The target is the sporulation protein YqfC from Domibacillus.

Target sequence: MKWMGKMAGLPEDAVGRIPRVVIIGKSKIAVYNAEKLEQFTDQSVRIQLSDATLEIQGKLLEVIELMPAEVVIEGNITSVCMKEKKRG

Starting minibinder: QKNKKKKTPIFQIRFSGPADERAEIVEAAAELFLAAFNNPSVDAIEMIIGPNHITIYLMVEEVDEDELEEVESLANQAKRRFRRRLRRRRRRR

Folding the sequences together gives this model.
């Protein structure tokens, strides 16, 4: 856990609003500065980032932290996918 | 000598470019993100989604040289695919 905070000390972190996704093993995902948690079930999560959509599949997924700047999800993660958002 | 394990290697992969290449940057990062998640030797992934780049850090603990080479290979494949997409896009200019 501690190395993630130290490594994220790049200049873009000084803005304080840059989306950041951290996965630990197959069981924990932390998402920082997401635009919105669009969908959540115990099998599926969809999170909107700045210009991409994060889709997570799993079993027994649980939101263990839900704050304006931080979403933490735990469970058995089986698939992750990131897709570009369409821009008009 | 051979198969010597590394303690905590961290790979940094950055996909950068101007705004009109953003789709290629997102696609390259998404491919590496998925591939790294599916690799059993990758213990943690951090992805930073900046305005002009996306950076991926891969943390790999207590792996032998073959496993480390496998992780390095998926990073290199992602970089090569990114460069190939950029070459195609630039030819259409």
């Amino acid at each position: 856990m501690k190395w993630m905070g130290k490594m994220a000390g790049l200049p873009e972190d000084a803005v304080g609003r840059i989306p950041r996704v951290v996965i630990i093993g197959k069981s924990k995902i932390a998402v920082y500065n997401a635009e919105k948690l669009e969908q959540f079930t115990d099998q599926s999560v969809r999170i909107q980032l700045s210009d991409a959509t994060l889709e997570i599949q799993g079993k027994l997924l649980e939101v263990i932290e839900l704050m304006p700047a931080e979403v933490v999800i735990e469970g058995n993660i089986t698939s992750v996918c990131m897709k570009e958002k369409k821009r008009g | 000598q051979k198969n010597k394990k590394k303690k905590t290697p961290i790979f940094q992969i950055r996909f950068s470019g101007p705004a009109d290449e953003r789709a290629e940057i997102v696609e390259a990062a998404a491919e590496l993100f998925l591939a790294a998640f599916n690799n059993p030797s990758v213990d943690a992934i951090e992805m930073i989604i900046g305005p002009n780049h996306i950076t991926i850090y891969l943390m790999v603990e207590e792996v032998d040289e073959d496993e480390l080479e496998e992780v390095e290979s998926l990073a290199n494949q992602a970089k090569r695919r990114f460069r190939r997409r950029l070459r195609r896009r630039r030819r259409r200019r």

Every structure and every effect on binding described here is computed, and none has been measured.

## Variant 1: positions 33 and 45

The binder takes tyrosine in place of Phe33 and phenylalanine in place of Ile45. Phe33, on the first helix, lies against the target's Ile23, Leu54 and Val80, while Ile45, on the second strand, hydrogen-bonds to Ile23 backbone to backbone.

From what the model says, the pair likely diminishes binding greatly. No reliable complex emerges. A hydroxyl among hydrocarbon side chains could be costly, as could a bulky ring on the pairing strand. The starting sequence remains the working design.

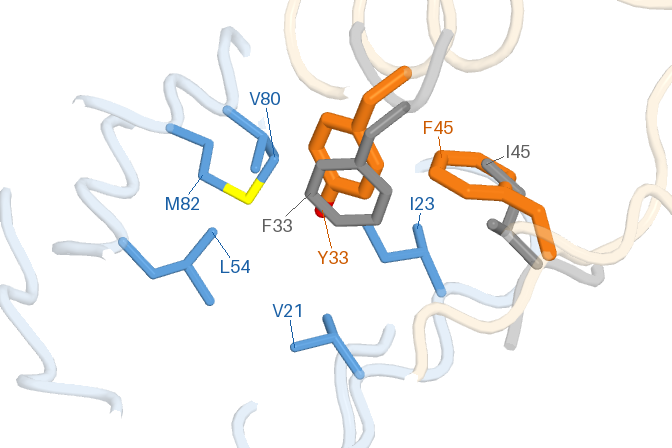
Tyrosine in place of Phe33 and phenylalanine in place of Ile45 near the target's Val21, Ile23, Leu54, Val80 and Met82, with old side chains gray, new ones orange and target residues blue. These views use one predicted model apiece and draw its polar contacts as dashes; only those that persist from model to model count as bonds in the text.

## Variant 2: positions 30 and 59

Lysine goes in place of the binder's Ala30, a helix residue touching the target's Met82, and isoleucine in place of Met59, which has no consistent target contact from the third strand.

With these introduced, predicted affinity falls sharply, and both are dropped. The model cannot place the binder with confidence. A long, charged side chain may not fit where a methyl group meets methionine, though position 59 could also contribute.

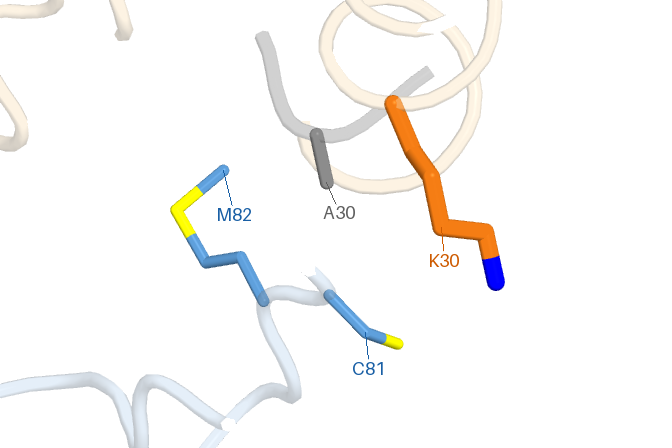
Lysine in place of Ala30, beside the target's Cys81 and Met82.

## Variant 3: positions 23 and 37

The binder's helix gets isoleucine in place of Ala23 and leucine in place of Phe37. Ala23 only grazes the target's Glu84. Phe37 nestles among the target's Ile23, Lys26 and Ile77 through Val80, and hydrogen-bonds through its backbone to Lys26.

Under this variant, interaction is predicted to be strongly disfavoured, so neither is kept. There is no dependable structure to inspect, but leucine probably covers less of the patch than the ring does.

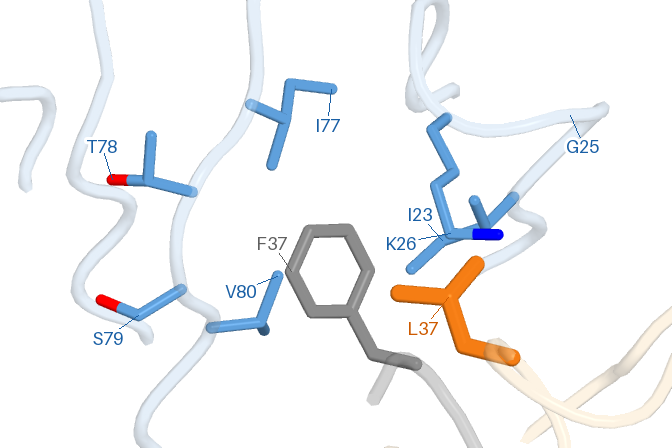
Leucine in place of Phe37, with the target's Ile23, Lys26 and Ile77 through Val80.

## Variant 4: positions 45 and 47

Phenylalanine goes in place of both Ile45 and Met47 on the binder's second strand. Their backbones pair with the target's Ile23 and Val21 respectively, and the Met47 side chain touches Val21 and Met82.

The computed outcome for engagement is a large loss, and the pair is discarded. The binder finds no trustworthy position, perhaps because two rigid rings crowd the same face of the strand.

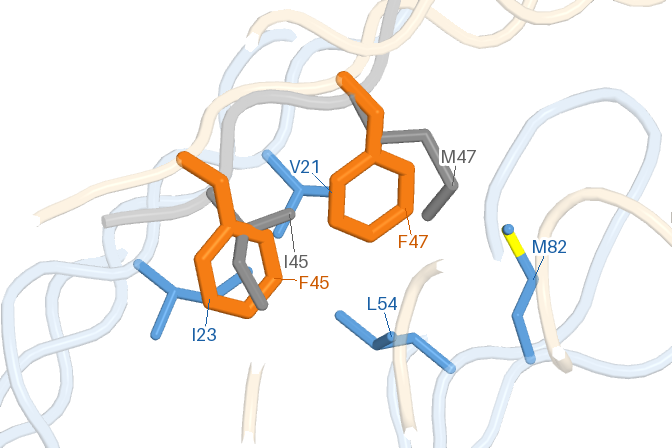
Phenylalanine in place of Ile45 and Met47, near the target's Val21, Ile23, Leu54 and Met82.

## Variant 5: positions 34 and 48

The binder receives arginine in place of Leu34, which meets the target's Val80 from the helix, and glutamate in place of Ile48, which meets the target's Leu10 and Arg20 from the second strand.

The modelled interface becomes weaker, and the working design stands. Arg34 finds no lasting partner, and Glu48 touches only Arg20, without a salt bridge. The binder's Phe33 and Ile49 also lose the target's Leu54 and Pro19 respectively, although its Arg22 gains a hydrogen bond to the target's Asp51 backbone. Charge seems a poor trade for hydrocarbon at one or both sites.

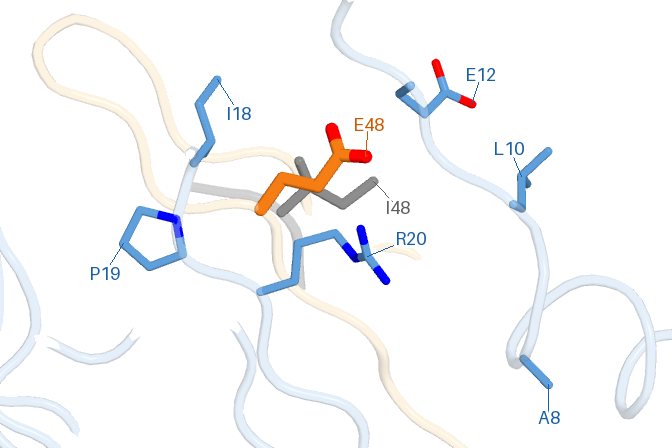
Glutamate in place of Ile48, near the target's Leu10, Ile18, Pro19 and Arg20.

## Variant 6: positions 22 and 47

Here the binder has tyrosine in place of Arg22, the helix residue salt-bridged to the target's Asp51, and asparagine in place of Met47, which rests against the target's Val21 and Met82.

The model suggests that binding is likely much diminished, and both are set aside. Docking becomes uncertain. Tyrosine cannot form the salt bridge, and asparagine is short and polar for a greasy site, so either could be responsible.

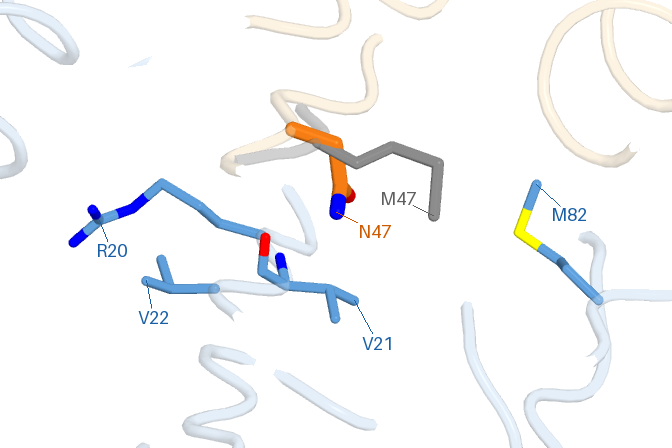
Asparagine in place of Met47, laid onto the earlier design's pose beside the target's Val21 and Met82.

## Variant 7: positions 45 and 46

The binder's second strand takes valine in place of Ile45, the backbone partner of the target's Ile23, and proline in place of Glu46, which touches the target's Val22 and Arg20 and salt-bridges to the latter.

With these introduced, computed affinity drops steeply, and neither is retained. No convincing complex forms. Proline lacks an amide hydrogen and tends to distort strands, but the valine cannot be cleared.

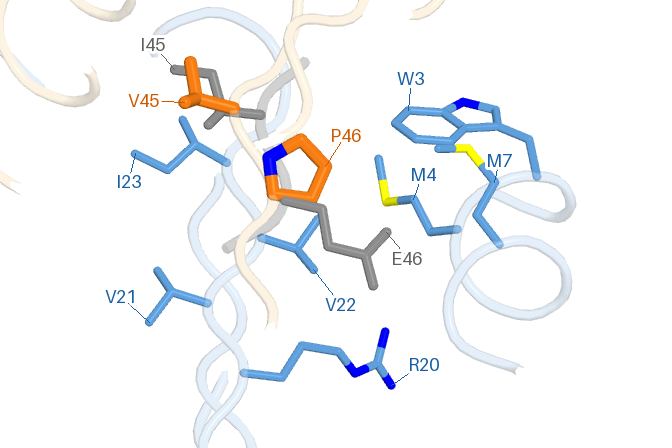
Valine in place of Ile45 and proline in place of Glu46, laid onto the earlier design's pose along the target's Arg20 through Ile23.

## Variant 8: positions 45 and 59

Valine again goes in place of the binder's Ile45, opposite the target's Ile23, now with glutamine in place of Met59, which has no regular target partner.

Interaction is expected to be heavily disfavoured, so the working design stays. Val45 keeps the backbone bond, Gln59 makes no steady contact, and the binder's Phe33 slips off the target's Leu54. These small shifts do not explain so large a loss. Packing within the binder may suffer.

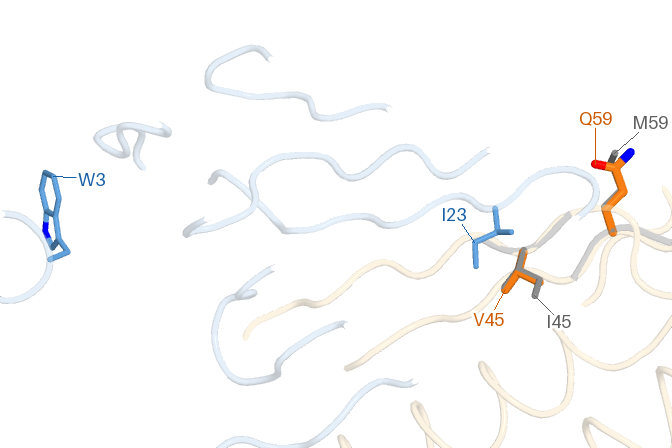
Valine in place of Ile45 and glutamine in place of Met59, with the target's Trp3 and Ile23.

## Variant 9: positions 22 and 37

The binder's helix carries phenylalanine in place of Arg22, the partner of the target's Asp51, and leucine in place of Phe37, whose ring lies by the target's Ile23, Lys26 and Ile77 through Val80.

The predicted outcome is a severe loss of engagement, and both are abandoned. The model settles on no arrangement. Removing a salt bridge and shrinking a broad contact may loosen the helix at two separate points.

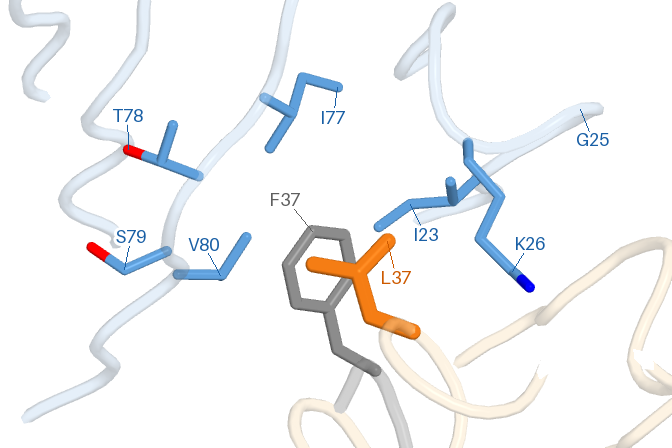
Leucine in place of Phe37, among the target's Ile23, Gly25, Lys26 and Ile77 through Val80.

## Variant 10: positions 33 and 48

Tryptophan goes in place of the binder's Phe33, next to the target's Ile23, Leu54 and Val80, and lysine in place of Ile48, next to the target's Leu10 and Arg20.

The interface is predicted to become far weaker, and the pair is left behind. The binder's placement is unreliable. Tryptophan may be too large for its site, and lysine would bring positive charge close to Arg20.

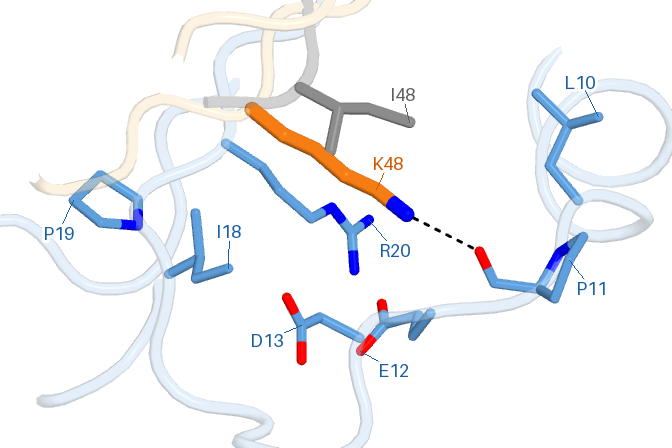
Lysine in place of Ile48, near the target's Leu10, Glu12, Ile18 and Arg20.

## Variant 11: positions 22 and 46

Both salt-bridging binder residues change, with lysine in place of Arg22, opposite the target's Asp51, and tyrosine in place of Glu46, opposite the target's Arg20 and Val22.

From what the model says, this likely has little effect on binding, and the working design is unchanged. Lys22 preserves the bridge to Asp51. Tyr46 keeps Val22 but gives up Arg20, while the binder's Met59 and Glu61 reach the target's Met7 and Trp3 respectively. The Arg20 bridge appears dispensable, or else the new contacts offset its loss.

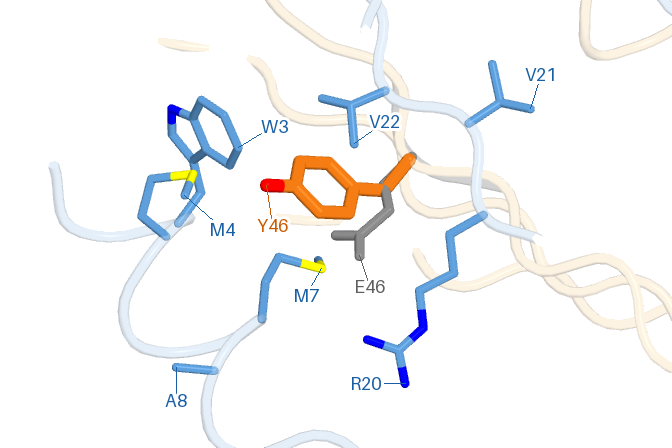
Tyrosine in place of Glu46, near the target's Trp3, Met7, Arg20 and Val22.

## Variant 12: positions 43 and 48

The binder's second strand gets glutamate in place of Asp43, whose backbone bonds to the target's Gly25, and valine in place of Ile48, which touches the target's Leu10 and Arg20.

With these introduced, predicted affinity rises, and this becomes the working design. Glu43 keeps the backbone bond and Val48 touches only Arg20. The binder's Glu46 no longer presses against Arg20, though their salt bridge survives. The contacts do not account for the gain. Glutamate and valine generally suit strands a little better than the residues they replace, which might help.

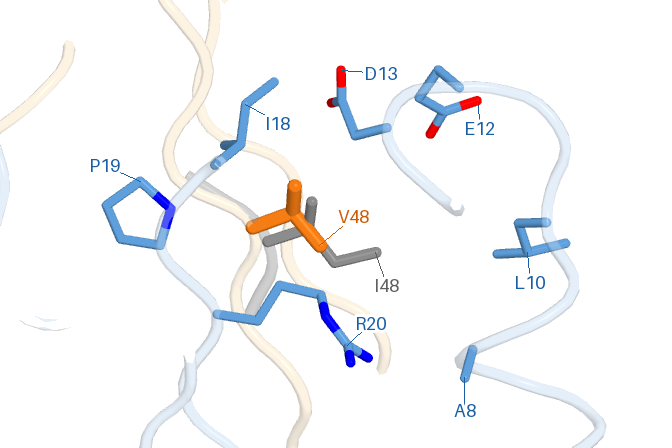
Valine in place of Ile48, near the target's Leu10, Ile18, Pro19 and Arg20.

## Variant 13: positions 43 and 47

Glutamine goes in place of the binder's new Glu43, paired with the target's Gly25, and isoleucine in place of Met47, which contacts the target's Val21 and Met82.

Interaction is disfavoured in the prediction, and neither is adopted. Both backbone bonds persist, but Ile47 loses the side-chain contacts with Val21 and Met82, and the binder's Leu34 leaves the target's Val80. Methionine's flexible reach probably matters, although the lost charge at 43 is not tested separately.

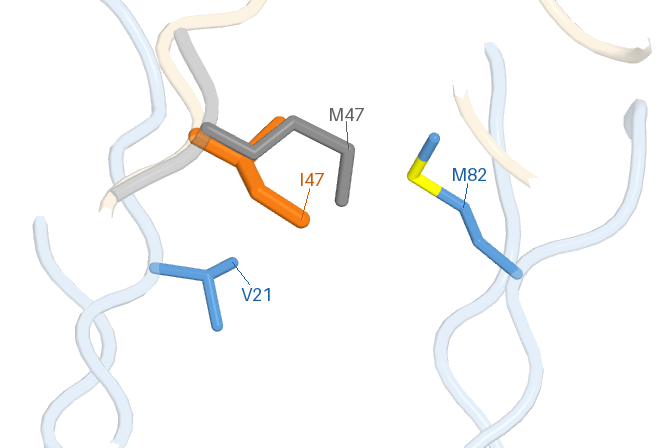
Isoleucine in place of Met47, beside the target's Val21 and Met82.

## Variant 14: positions 37 and 46

The binder takes asparagine in place of Phe37, with its broad contact around the target's Ile77 through Val80, and alanine in place of Glu46, which meets the target's Arg20 and Val22.

The modelled outcome is a major loss of engagement, so both are dropped. No credible complex results. Since variant 11 tolerates losing the Arg20 bridge, I suspect the small polar residue at 37, though alanine also offers Val22 less surface.

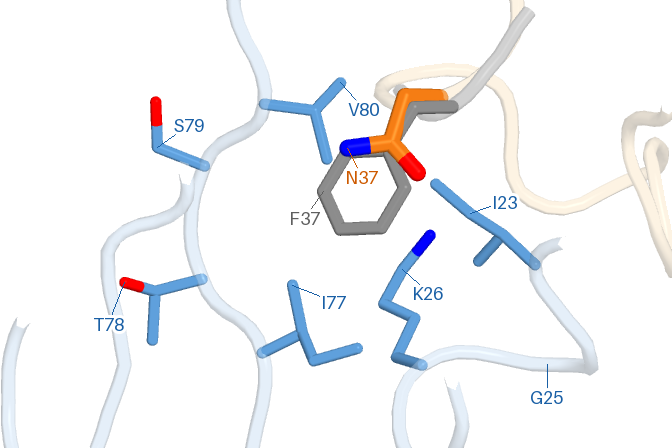
Asparagine in place of Phe37, laid onto the earlier design's pose near the target's Ile23, Lys26 and Ile77 through Val80.

## Variant 15: positions 37 and 43

Leucine goes in place of the binder's Phe37, which contacts the target's Ile23, Lys26 and Ile77 through Val80, and lysine in place of Glu43, the backbone partner of the target's Gly25.

The computed interface becomes much weaker, and the working design holds. The model is unsure where the binder sits. The missing ring is again a suspect, and a positive charge near the target's Lys26 could add to the cost.

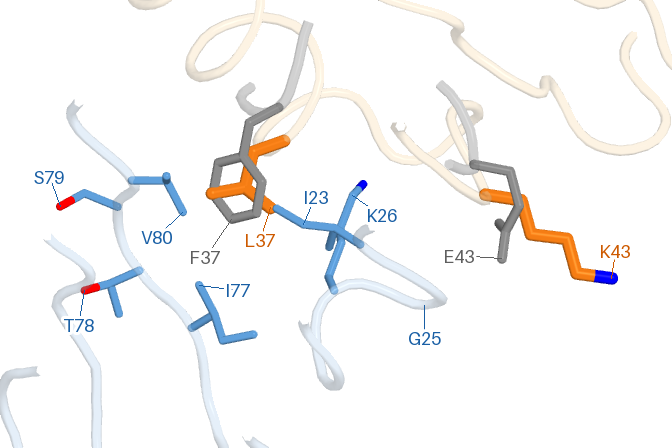
Leucine in place of Phe37 and lysine in place of Glu43, with the target's Gly25, Lys26 and Ile77 through Val80.

## Variant 16: positions 23 and 43

The binder has arginine in place of Ala23, which just brushes the target's Glu84, and valine in place of Glu43, which bonds to the target's Gly25.

The model indicates that binding is likely about the same, and neither is carried forward. Arg23 lies against Glu84 and forms a salt bridge, while Val43 maintains the backbone bond. An exposed ion pair may be worth little in water, or the substitutions may cancel.

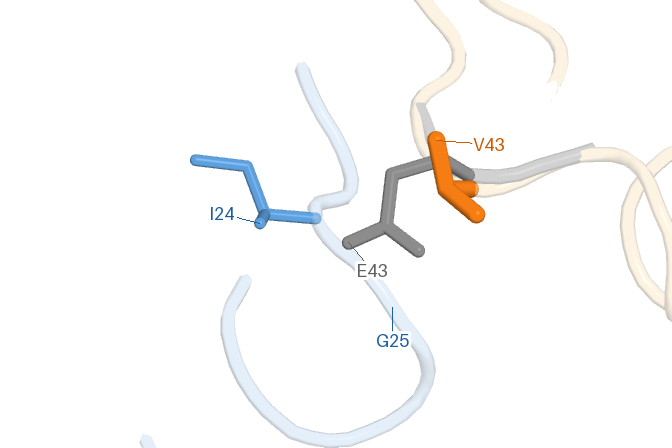
Valine in place of Glu43, beside the target's Ile24 and Gly25.

## Variant 17: positions 48 and 50

The binder's second strand receives phenylalanine in place of Val48, which touches the target's Arg20, and tyrosine in place of Gly50, which scarcely reaches the target's Ile18.

With these introduced, expected affinity rises, and both join Glu43 in the working design. Phe48 spreads across the target's Ala8, Leu10, Val15, Ile18 and Arg20, and Tyr50 settles against Ile18. The binder's Glu46 regains close contact with Arg20, while its Phe33 loses the target's Leu54. The rings plausibly bury a hydrophobic surface that the smaller residues leave open, though their shares cannot be separated.

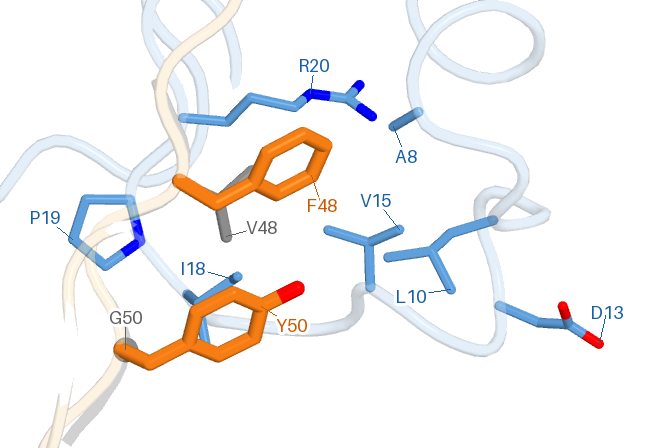
Phenylalanine in place of Val48 and tyrosine in place of Gly50, with the target's Ala8, Leu10, Val15, Ile18 and Arg20.

## Variant 18: positions 26 and 37

Leucine goes in place of both Val26 and Phe37 on the binder's helix. Val26 touches the target's Glu84, and Phe37 its Ile23, Lys26 and Ile77 through Val80.

Interaction is predicted to be disfavoured, and neither is kept. Leu37 holds Ile23, Ile77 and Lys26, including the hydrogen bond, but loses Thr78 through Val80. Leu26 adds the target's Ala52 and Met82. The binder's Arg22, Ala30 and Leu34 gain the target's Glu84, Cys81 and Ser79 respectively, while its Ile49 loses the target's Leu49. Leucine at 37 can therefore dock in this setting, but the new contacts apparently do not repay the losses.

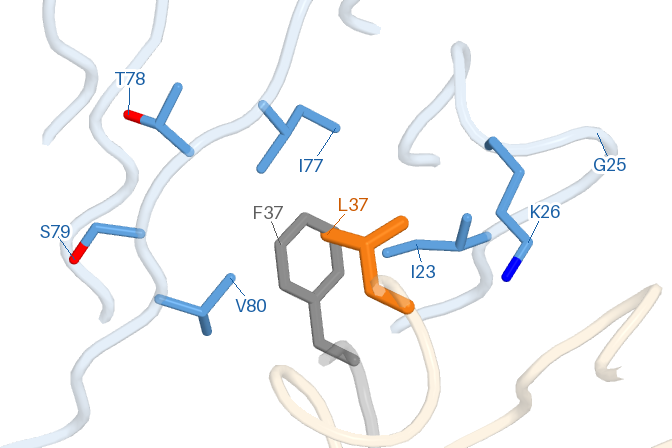
Leucine in place of Phe37, shown with the target's Ile23, Lys26 and Ile77 through Val80.

## What the target wants

The best design is variant 17, which carries Glu43, Phe48 and Tyr50. It has a confidently modelled interface and is predicted to bind better than the starting design.

Final sequence: QKNKKKKTPIFQIRFSGPADERAEIVEAAAELFLAAFNNPSVEAIEMFIYPNHITIYLMVEEVDEDELEEVESLANQAKRRFRRRLRRRRRRR

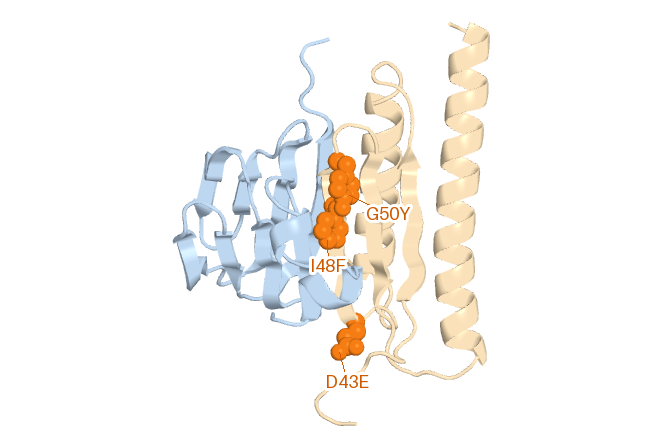
The whole final complex, with the target pale blue, the binder pale orange and the side chains that differ from the start as orange spheres.

The predictions favour a binder strand whose residues 43, 45, 47 and 49 pair through their backbones with the target's Gly25, Ile23, Val21 and Pro19. Along it, they favour isoleucine at 45, flexible methionine at 47, and aromatic rings at 48 and 50 over the hydrophobic surface around the target's Leu10, Val15 and Ile18. Glutamate serves at 43 and 46, although valine and tyrosine respectively appear tolerable there.

On the binder's helix, they favour Phe33 and Phe37 against the target's Ile23 and Val80, supported by Leu34, a small residue at 30, and a positive charge at 22 facing the target's Asp51.

Substitutions always come in pairs here, so individual cautions are inferences. The predictions argue against shrinking Phe37, enlarging Phe33, exchanging Ile45 or Met47, putting proline in the pairing strand, and placing charge at 30, 34 or 48. Covering hydrophobic surface on an intact strand pairing looks more promising than adding exposed salt bridges.